The binder covers a surface of Mini-ribonuclease 3 from Eubacteriales where helices bearing acidic, polar and hydrophobic side chains lie beside a long loop.

Target: MLVAIGAQEARLKNPLVLAYIGDSVYDLYVRTVLVKKSRQQVNALNQRASNVVNARAQAQAVAMLEECLTEEERDIVRRGRNAHPGTVAKNMSVADYKRATGLEALIGYHYLAGNYERLEELMQKIIEKFGV

Starting design, a 75-residue helical minibinder: MSPELREAIETARELFEALREAFAQGKVDAEEFRLYGIFIRHRFRKELRYAAHRNSPDDVREFLRALREAYDALL

Structure prediction before any mutation:
């Protein structure tokens, strides 16, 4: 694992930067779980991963997590969701993309902060939701 | 193009257009504009990466062309 920067610095990052790193962290976690559970070929692993890493799945995941998030975590999700400039959700796909960005910002925050136990807890709930 | 790729490209177009409007209105600066444009493009390339094996090579090529065109129109 790369060296964390700590919660204070991580909190001050632009929400899109948090989502940028969180996109990769989320993806890596899902792929790691699938590889650990199976000896399937890459195409099959990719198909299963796609059911968890798409924007709609991520939007559903963050909605499911809402009740177990702290106020601080909800704020990070909100900042990630609202990071998209000038966007009013005109359709559900744009709304899903924005919600997914909120989740990715939260995941990126915990990764950069070094909050690996909390990150693991949140990711396991998502894995359980999608039956991965 | 498959329905899932058509939906994805339409969403990307709406996000690029919203970004262009925000830049024209002075709500984002040039550095933010570039960062967000790259982020949108990255996200939809990822969407394709996970969808490619269940879509024909022609649909994949069509999506990549459409995404490039949408990004170029941003500029």
């Amino acid at each position: 694992m790369l060296v964390a920067i700590g919660a204070q610095e991580a909190r001050l990052k632009n929400p899109l930067v948090l989502a940028y790193i969180g996109d990769s962290v989320y993806d890596l976690y899902v792929r790691t779980v699938l590889v650990k559970k199976s000896r399937q070929q890459v195409n099959a692993l990719n198909q299963r991963a796609s059911n968890v890493v798409n924007a709609r799945a991520q939007a559903q995941a963050v909605a499911m997590l809402e009740e177990c998030l702290t106020e601080e975590e909800r704020d990070i999700v909100r900042r990630g969701r609202n990071a998209h400039p000038g966007t009013v959700a005109k359709n559900m796909s744009v709304a899903d993309y924005k919600r997914a960005t909120g989740l990715e910002a939260l995941i990126g925050y915990h990764y950069l902060a070094g909050n690996y136990e909390r990150l693991e807890e949140l990711m396991q709930k998502i894995i359980e939701k999608f039956g991965v | 193009m498959s329905p899932e790729l058509r939906e994805a490209i339409e969403t990307a177009r709406e996000l690029f257009e919203a970004l262009r409007e925000a830049f024209a209105q002075g709500k984002v600066d040039a550095e933010e504009f570039r960062l967000y444009g790259i982020f949108i493009r990255h996200r939809f390339r990822k969407e394709l990466r996970y969808a490619a094996h269940r879509n024909s090579p022609d649909d994949v090529r069509e999506f990549l062309r459409a995404l490039r065109e949408a990004y170029d129109a941003l500029l």

All structures and outcomes here are computed rather than measured, so each verdict on binding is a prediction drawn from a modelled interface. The starting design is the first running best. Residues belong to the binder unless marked as the target's.

## Variant 1

Val28 to Leu changes a residue resting on target Pro85, and Lys46 to Tyr replaces a salt-bridge partner of target Asp23. How does this variant fare against the running best?

Prediction: It fares worse and is dropped. Leu28 keeps its contact. Tyr46 hydrogen-bonds to target Asp27, but the salt bridge disappears, as does the hydrogen bond from His42 to target Asp23. This acidic patch probably prefers a positive charge.

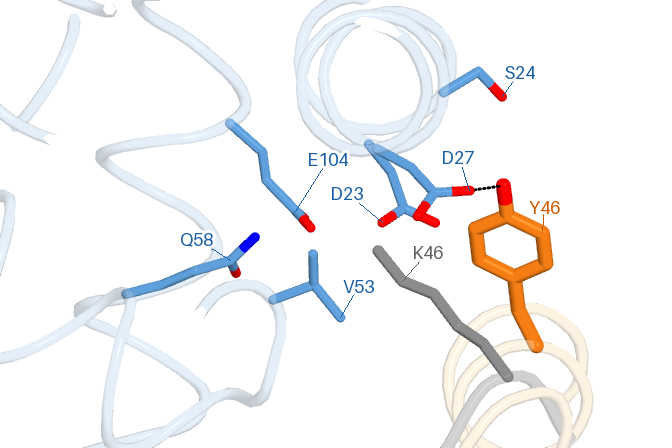
Lys46 to Tyr, with the old side chain gray, the new one orange, and target residues including Asp23 and Asp27 blue. Here and below, any dashes link polar atoms that lie close in one sampled model; the text follows the consensus of the predictions, so the two can differ.

## Variant 2

Ala30 has no steady target contact, while Arg49 sits near the similarly charged target Arg31. What happens to binding with Ala30 to Pro and Arg49 to Asp?

Prediction: Binding probably improves, and both substitutions are carried forward. Pro30 has no steady partner, and Asp49 only grazes target Asn46. Relief of charge repulsion is the likely reason, though neither change is tested alone.

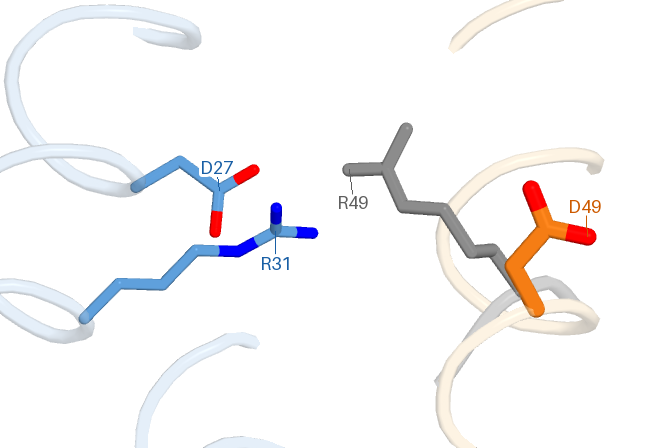
Arg49 to Asp, with target Asp27 and Arg31.

## Variant 3

Ala18 rests on target Thr87, His42 hydrogen-bonds to target Asp23, His53 lies against target Gln47, and Leu75 has no steady partner. Is binding diminished by Ala18 to Asp, His42 to Tyr, His53 to Pro and Leu75 to Gln?

Prediction: No, modelled binding is enhanced, and all four are kept. Asp18 meets target Gly86, Tyr42 both hydrogen-bonds to and presses against target Asp23, and Glu14 gains a hydrogen bond to the backbone of target Lys90. A closer fit at the loop and acidic patch may explain the shared gain.

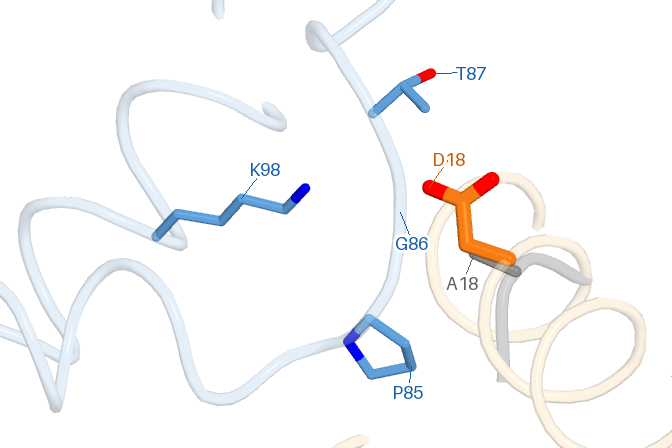
Ala18 to Asp, with target Pro85, Gly86, Thr87 and Lys98.

## Variant 4

Phe39 nestles among target Leu16, Ala19, Tyr20 and His84. Arg43 forms salt bridges with target Asp23 and Glu104 and leans on target Tyr97. What happens to affinity with Phe39 to Tyr and Arg43 to Lys?

Prediction: Computed affinity holds steady, and the running best stays. Tyr39 trades contact with target Ala19 for a hydrogen bond to target Glu104, while Lys43 keeps both bridges. Retaining ring and charge probably preserves the fit.

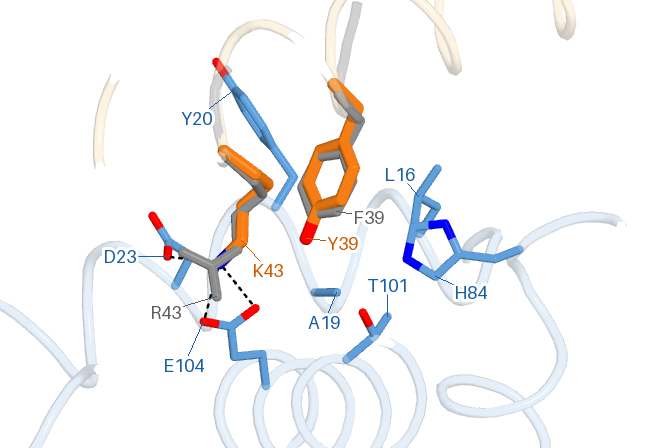
Phe39 to Tyr and Arg43 to Lys, with target Tyr20, Asp23, His84 and Glu104.

## Variant 5

Leu19, in the first helix, contacts target Pro85, and Glu32 brushes target Asn14. How does a variant with Leu19 to Pro and Glu32 to Val fare?

Prediction: It fares far worse and is discarded. It cannot be placed reliably on the target, so contacts offer no explanation. Proline lacks a backbone amide hydrogen and may disrupt the helix.

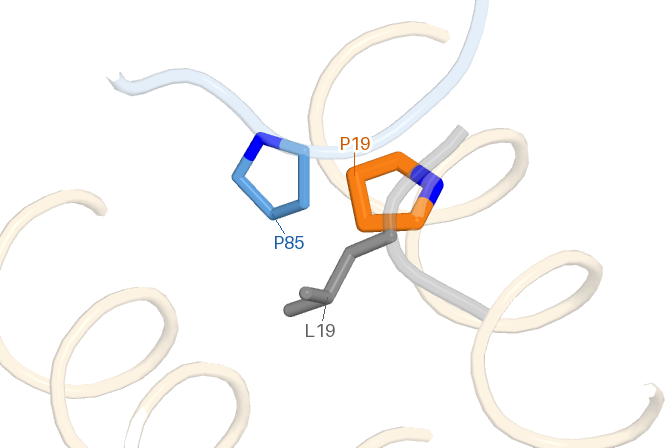
Leu19 to Pro, with target Pro85.

## Variant 6

Glu14 hydrogen-bonds to target Asn91 and the backbone of target Lys90, and Asp18 sits against target Gly86. What happens to binding with Glu14 to Asp and Asp18 to Pro?

Prediction: Binding probably deteriorates sharply, and neither is kept. The bound arrangement becomes uncertain. Aspartate may be too short to reach the target's loop, and proline may distort the first helix.

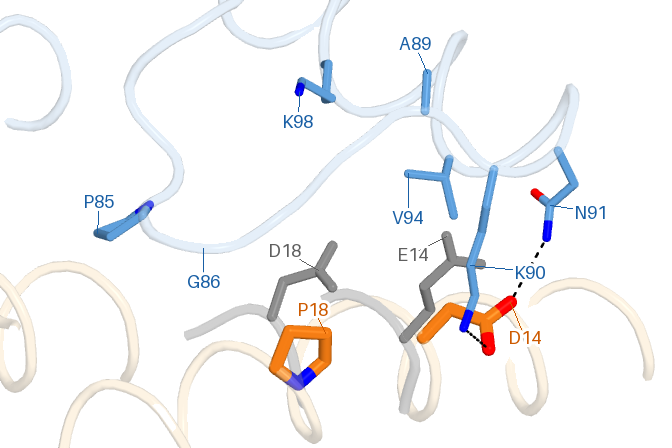
Glu14 to Asp and Asp18 to Pro, with target Gly86, Lys90 and Asn91.

## Variant 7

Thr11 touches target Ser93 and Val94, Leu15 meets target Tyr97, Asp18 meets target Gly86, and Pro53 skims target Asn43 and Asn46. Is binding diminished by Thr11 to Phe, Leu15 to Lys, Asp18 to Val and Pro53 to Ser?

Prediction: Yes, predicted binding is greatly diminished, and the variant is dropped. No dependable placement emerges. Bulk at position 11 or charge at the hydrophobic position 15 could be responsible.

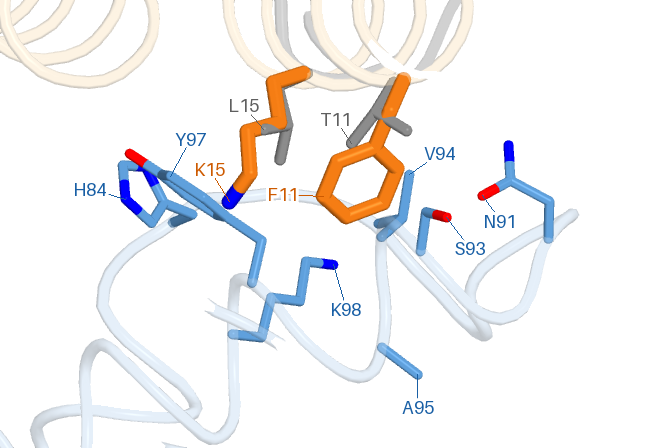
Leu15 to Lys and Thr11 to Phe, overlaid on the earlier design's pose, with target Ser93, Val94 and Tyr97.

## Variant 8

Glu7 hydrogen-bonds to target Ser93, Leu19 touches target Pro85, Arg43 bridges target Asp23 and Glu104, and Arg54 hydrogen-bonds to target Gln47 and Ser50. What happens to affinity with Glu7 to Ala, Leu19 to Tyr, Arg43 to His and Arg54 to Lys?

Prediction: Expected affinity falls steeply, so none is retained. Tyr19 keeps its contact, but Ala7 and Lys54 lose theirs. His43 hydrogen-bonds to target Glu104 without either salt bridge. These polar losses probably add up.

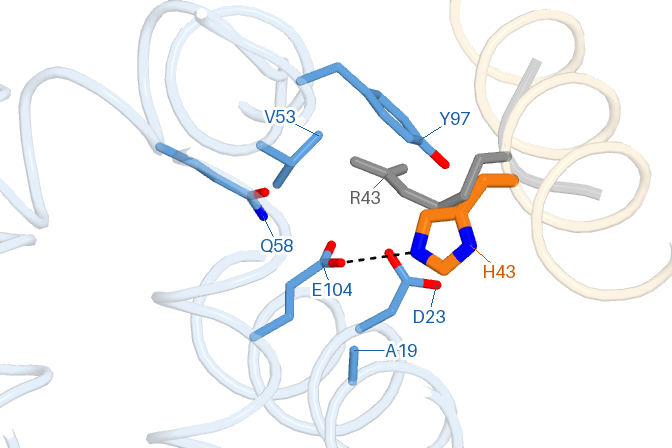
Arg43 to His, with target Asp23, Tyr97 and Glu104.

## Variant 9

Glu14 to Trp replaces a partner of target Lys90, Asn91 and Val94, and Arg43 to His replaces the bridge to target Asp23 and Glu104. How does this pair fare?

Prediction: It fares worse and is set aside. Trp14 touches only target Val94, and His43 only target Tyr97. Mostly neutral histidine likely suits the two carboxylates poorly, though the lost loop hydrogen bonds may also matter.

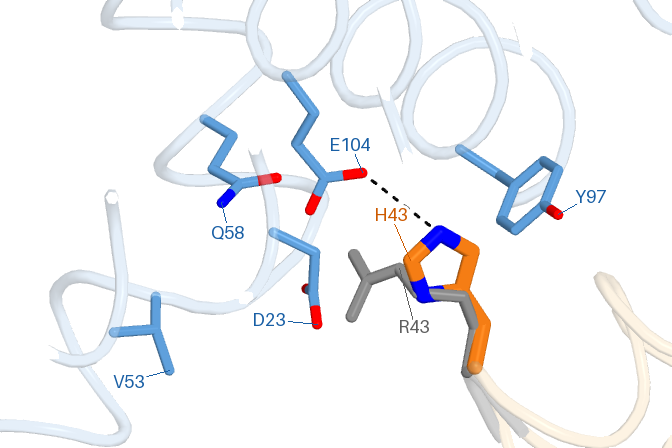
Arg43 to His, with target Asp23, Gln58, Tyr97 and Glu104.

## Variant 10

Glu32 lightly touches target Asn14, and Arg43 pairs with target Asp23 and Glu104. What happens to binding with Glu32 to Pro and Arg43 to Gln?

Prediction: Binding probably deteriorates greatly, leaving the running best unchanged. Gln43 hydrogen-bonds to target Glu104 but forms no salt bridge, and Tyr42, Tyr50 and Arg54 also shed contacts. Lost charge is a plausible cause, perhaps compounded by proline in the second helix.

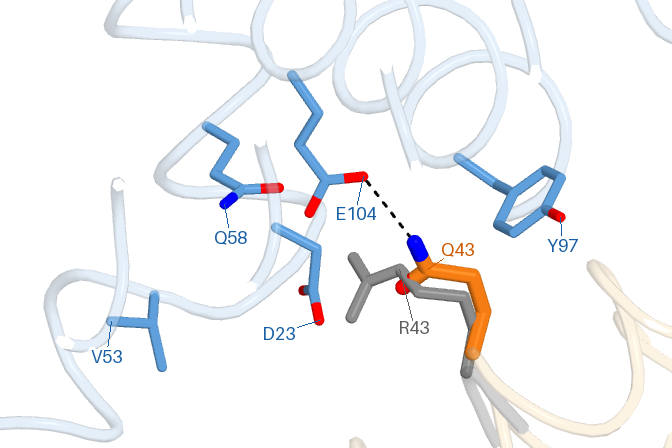
Arg43 to Gln, with target Asp23, Tyr97 and Glu104.

## Variant 11

Arg43 to Lys changes the same bridging residue, and Glu47 to Ala changes one without a steady target contact. Is binding diminished?

Prediction: No, it is predicted to be enhanced, and both are carried forward. Lys43 still bridges target Asp23 and Glu104 and rests on target Tyr97, so the contacts do not explain the gain. Removing a negative charge near an acidic surface may help, but neither substitution is isolated.

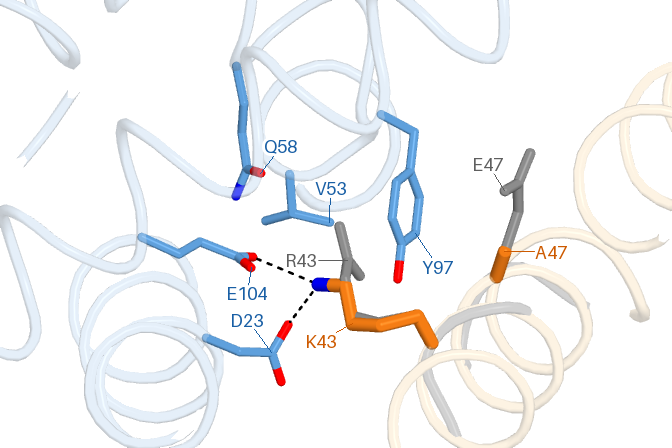
Arg43 to Lys and Glu47 to Ala, with target Asp23, Tyr97 and Glu104.

## Variant 12

Neither Glu32 nor the third helix's Asp72 now contacts the target consistently. What happens to affinity with Glu32 to Asp and Asp72 to Ala?

Prediction: Modelled affinity holds steady, and the pair is not adopted. Asp32 merely brushes target Asn14, and Ala72 has no partner, suggesting that both are peripheral.

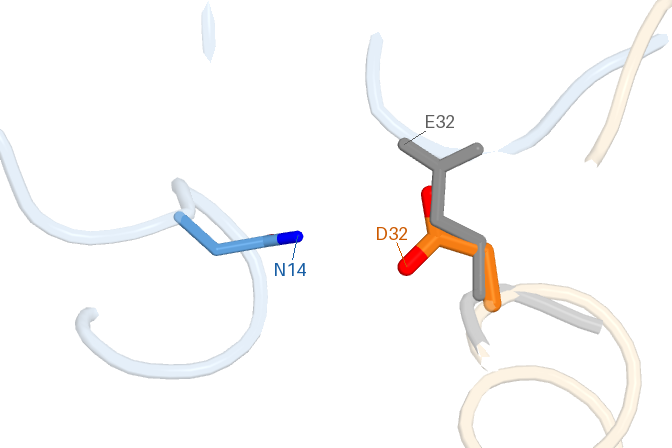
Glu32 to Asp, with target Asn14.

## Variant 13

Thr11 lies on target Ser93 and Val94. Tyr50 hydrogen-bonds to target Asp27 and Arg31 and fits against target Asn46, Ala49, Ser50 and Val53. How does a variant with Thr11 to Gln and Tyr50 to Arg fare?

Prediction: It fares far worse and is dropped. Arg50 contacts only target Asn46 and Val53, Gln11 loses target Val94, and Glu7 lets go of target Ser93. Arginine probably cannot replace the ring and hydroxyl together, although Gln11 may contribute.

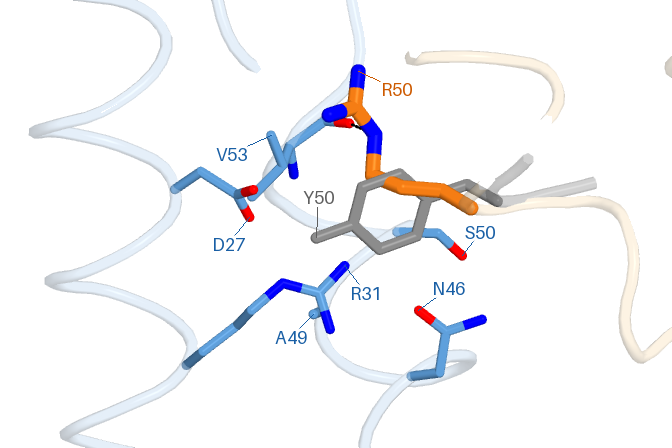
Tyr50 to Arg, with target Asp27, Arg31, Asn46 and Val53.

## Variant 14

Leu19 touches target Pro85, Tyr36 covers target Leu16 and Pro85, Pro53 grazes target Asn46, and Arg54 hydrogen-bonds to target Gln47 and Ser50. What happens to binding with Leu19 to Phe, Tyr36 to Ala, Pro53 to Ala and Arg54 to Lys?

Prediction: Binding probably deteriorates, and none is kept. Phe19 additionally reaches target His84, but Ala36 and Lys54 retain only faint contacts. The lost packing and hydrogen bonds seem to outweigh that addition.

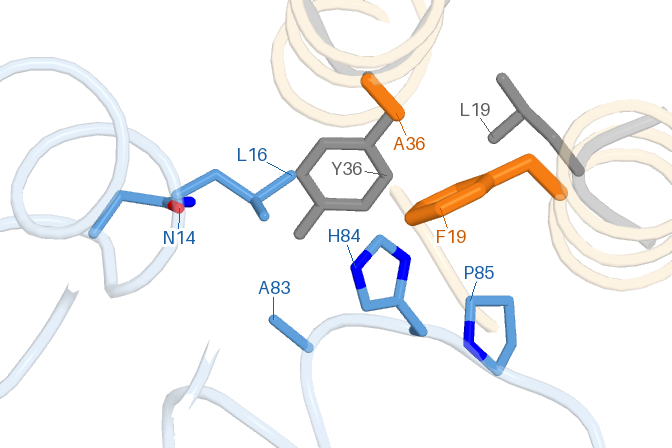
Leu19 to Phe and Tyr36 to Ala, with target Leu16, His84 and Pro85.

## Variant 15

Asp18 meets target Gly86, Glu32 has no steady partner, Ile40 touches target His84, and Tyr50 hydrogen-bonds to target Asp27 and Arg31. Is binding diminished by Asp18 to Glu, Glu32 to Trp, Ile40 to Val and Tyr50 to Leu?

Prediction: Yes, computed binding is much diminished, and the running best stands. Glu18 forms a salt bridge with target Lys98, and Trp32 covers target Leu16 and Pro85. However, Val40 loses target His84, and Leu50 loses tyrosine's side-chain hydrogen bonds and most of its packing, which probably matters more.

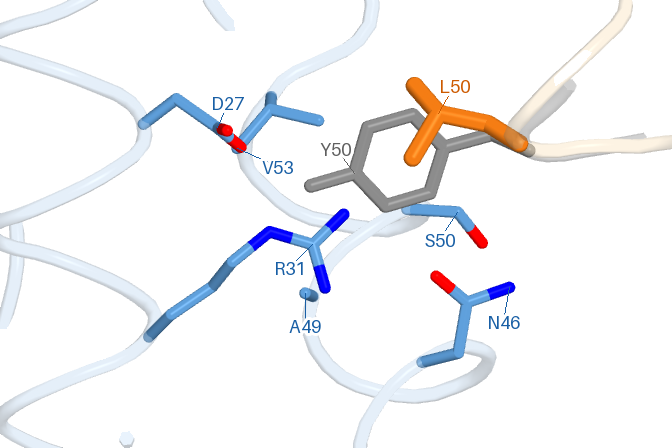
Tyr50 to Leu, with target Asp27, Arg31, Asn46 and Val53.

## Variant 16

Gln25 and Leu64 have no lasting target contacts. What happens to affinity with Gln25 to Ala and Leu64 to Gln?

Prediction: Affinity is expected to hold steady, and neither is adopted. Both new residues also stay off the interface, which likely explains the result.

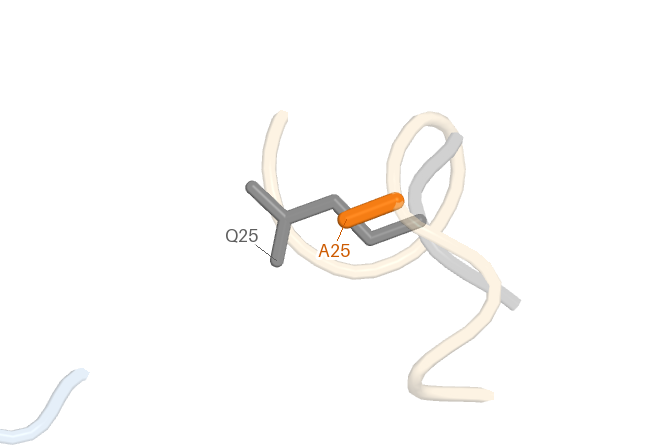
Gln25 to Ala, with no target residue near enough to draw.

## Variant 17

Arg6 has no steady partner, while Tyr36 lies across target Leu16 and Pro85. How does a variant with Arg6 to Gln and Tyr36 to Lys fare?

Prediction: It fares about equally and is not carried forward. Lys36 still touches target Leu16 and hydrogen-bonds to the backbone of target Ala83. Its long chain apparently stands in for the ring better than alanine does.

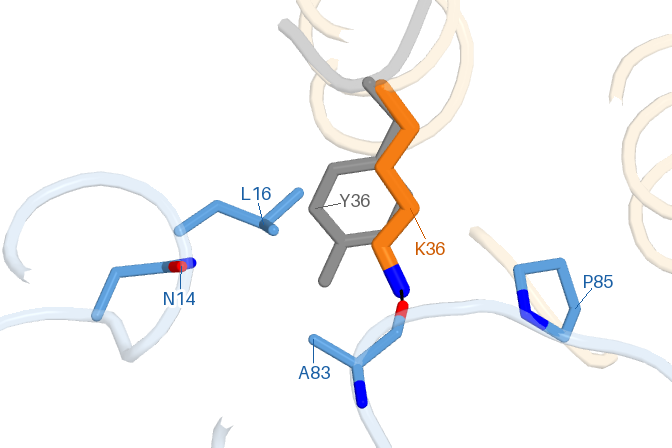
Tyr36 to Lys, with target Leu16, Ala83 and Pro85.

## Variant 18

Glu7 hydrogen-bonds to target Ser93, Leu15 rests on target Tyr97, Leu35 skims target Asn14, and Phe39 sits among target Leu16, Ala19, Tyr20 and His84. What happens to binding with Glu7 to Arg, Leu15 to Ala, Leu35 to Met and Phe39 to Tyr?

Prediction: Binding probably deteriorates severely, and the variant is discarded. Met35 settles against target Asn14, but Arg7 disengages, Ala15 scarcely reaches target Tyr97, and Tyr39 loses target Ala19. A loosened first helix is a plausible explanation.

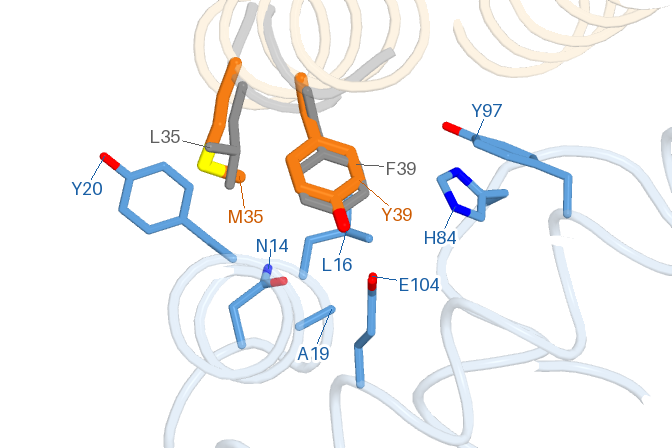
Phe39 to Tyr and Leu35 to Met, with target Asn14, Leu16, Tyr20 and His84.

## Variant 19

Ile9 has no steady partner, and Glu14 hydrogen-bonds to target Lys90 and Asn91. Is binding diminished by Ile9 to Leu and Glu14 to Gln?

Prediction: No, predicted binding stays about level, and the running best is unchanged. Gln14 loses the hydrogen bonds but still lies against target Lys90 and Val94, suggesting that reach and packing matter more here.

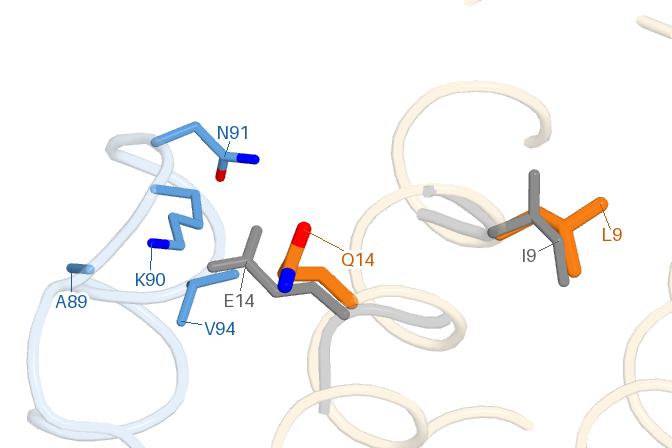
Glu14 to Gln and Ile9 to Leu, with target Lys90, Asn91 and Val94.

## The overall best

Variant 11 is the overall best, predicted to bind far better than the starting design. It carries Ala18 to Asp, Ala30 to Pro, His42 to Tyr, Arg43 to Lys, Glu47 to Ala, Arg49 to Asp, His53 to Pro and Leu75 to Gln.

Final sequence: MSPELREAIETARELFEDLREAFAQGKVDPEEFRLYGIFIRYKFRKALDYAAPRNSPDDVREFLRALREAYDALQ

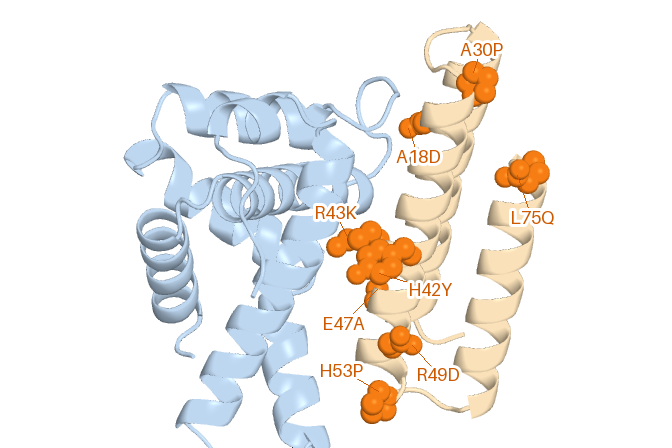
The final complex, with the target pale blue, the binder pale orange, and side chains that differ from the start as orange spheres.

## What the target wants

Because the substitutions come in groups, preferences at single positions are inferences. On the second helix, the predictions favor lysine or arginine at 43 and lysine at 46, facing target Asp23, Asp27 and Glu104, with Tyr42 alongside. They favor tyrosine at 50 for both packing and hydrogen bonds, an aromatic ring at 39, and a sizeable side chain at 36. Just beyond, Arg54 reaches target Gln47 and Ser50.

On the first helix, they favor Glu7 and a compact Thr11 near target Ser93, glutamate or glutamine at 14, and hydrophobic Leu15 and Leu19 against target Tyr97 and Pro85.

The predictions argue against proline at 18 or 19, neutral residues at 43 or 46, replacing Tyr50 with arginine or leucine, and a positive charge at 49 beside target Arg31.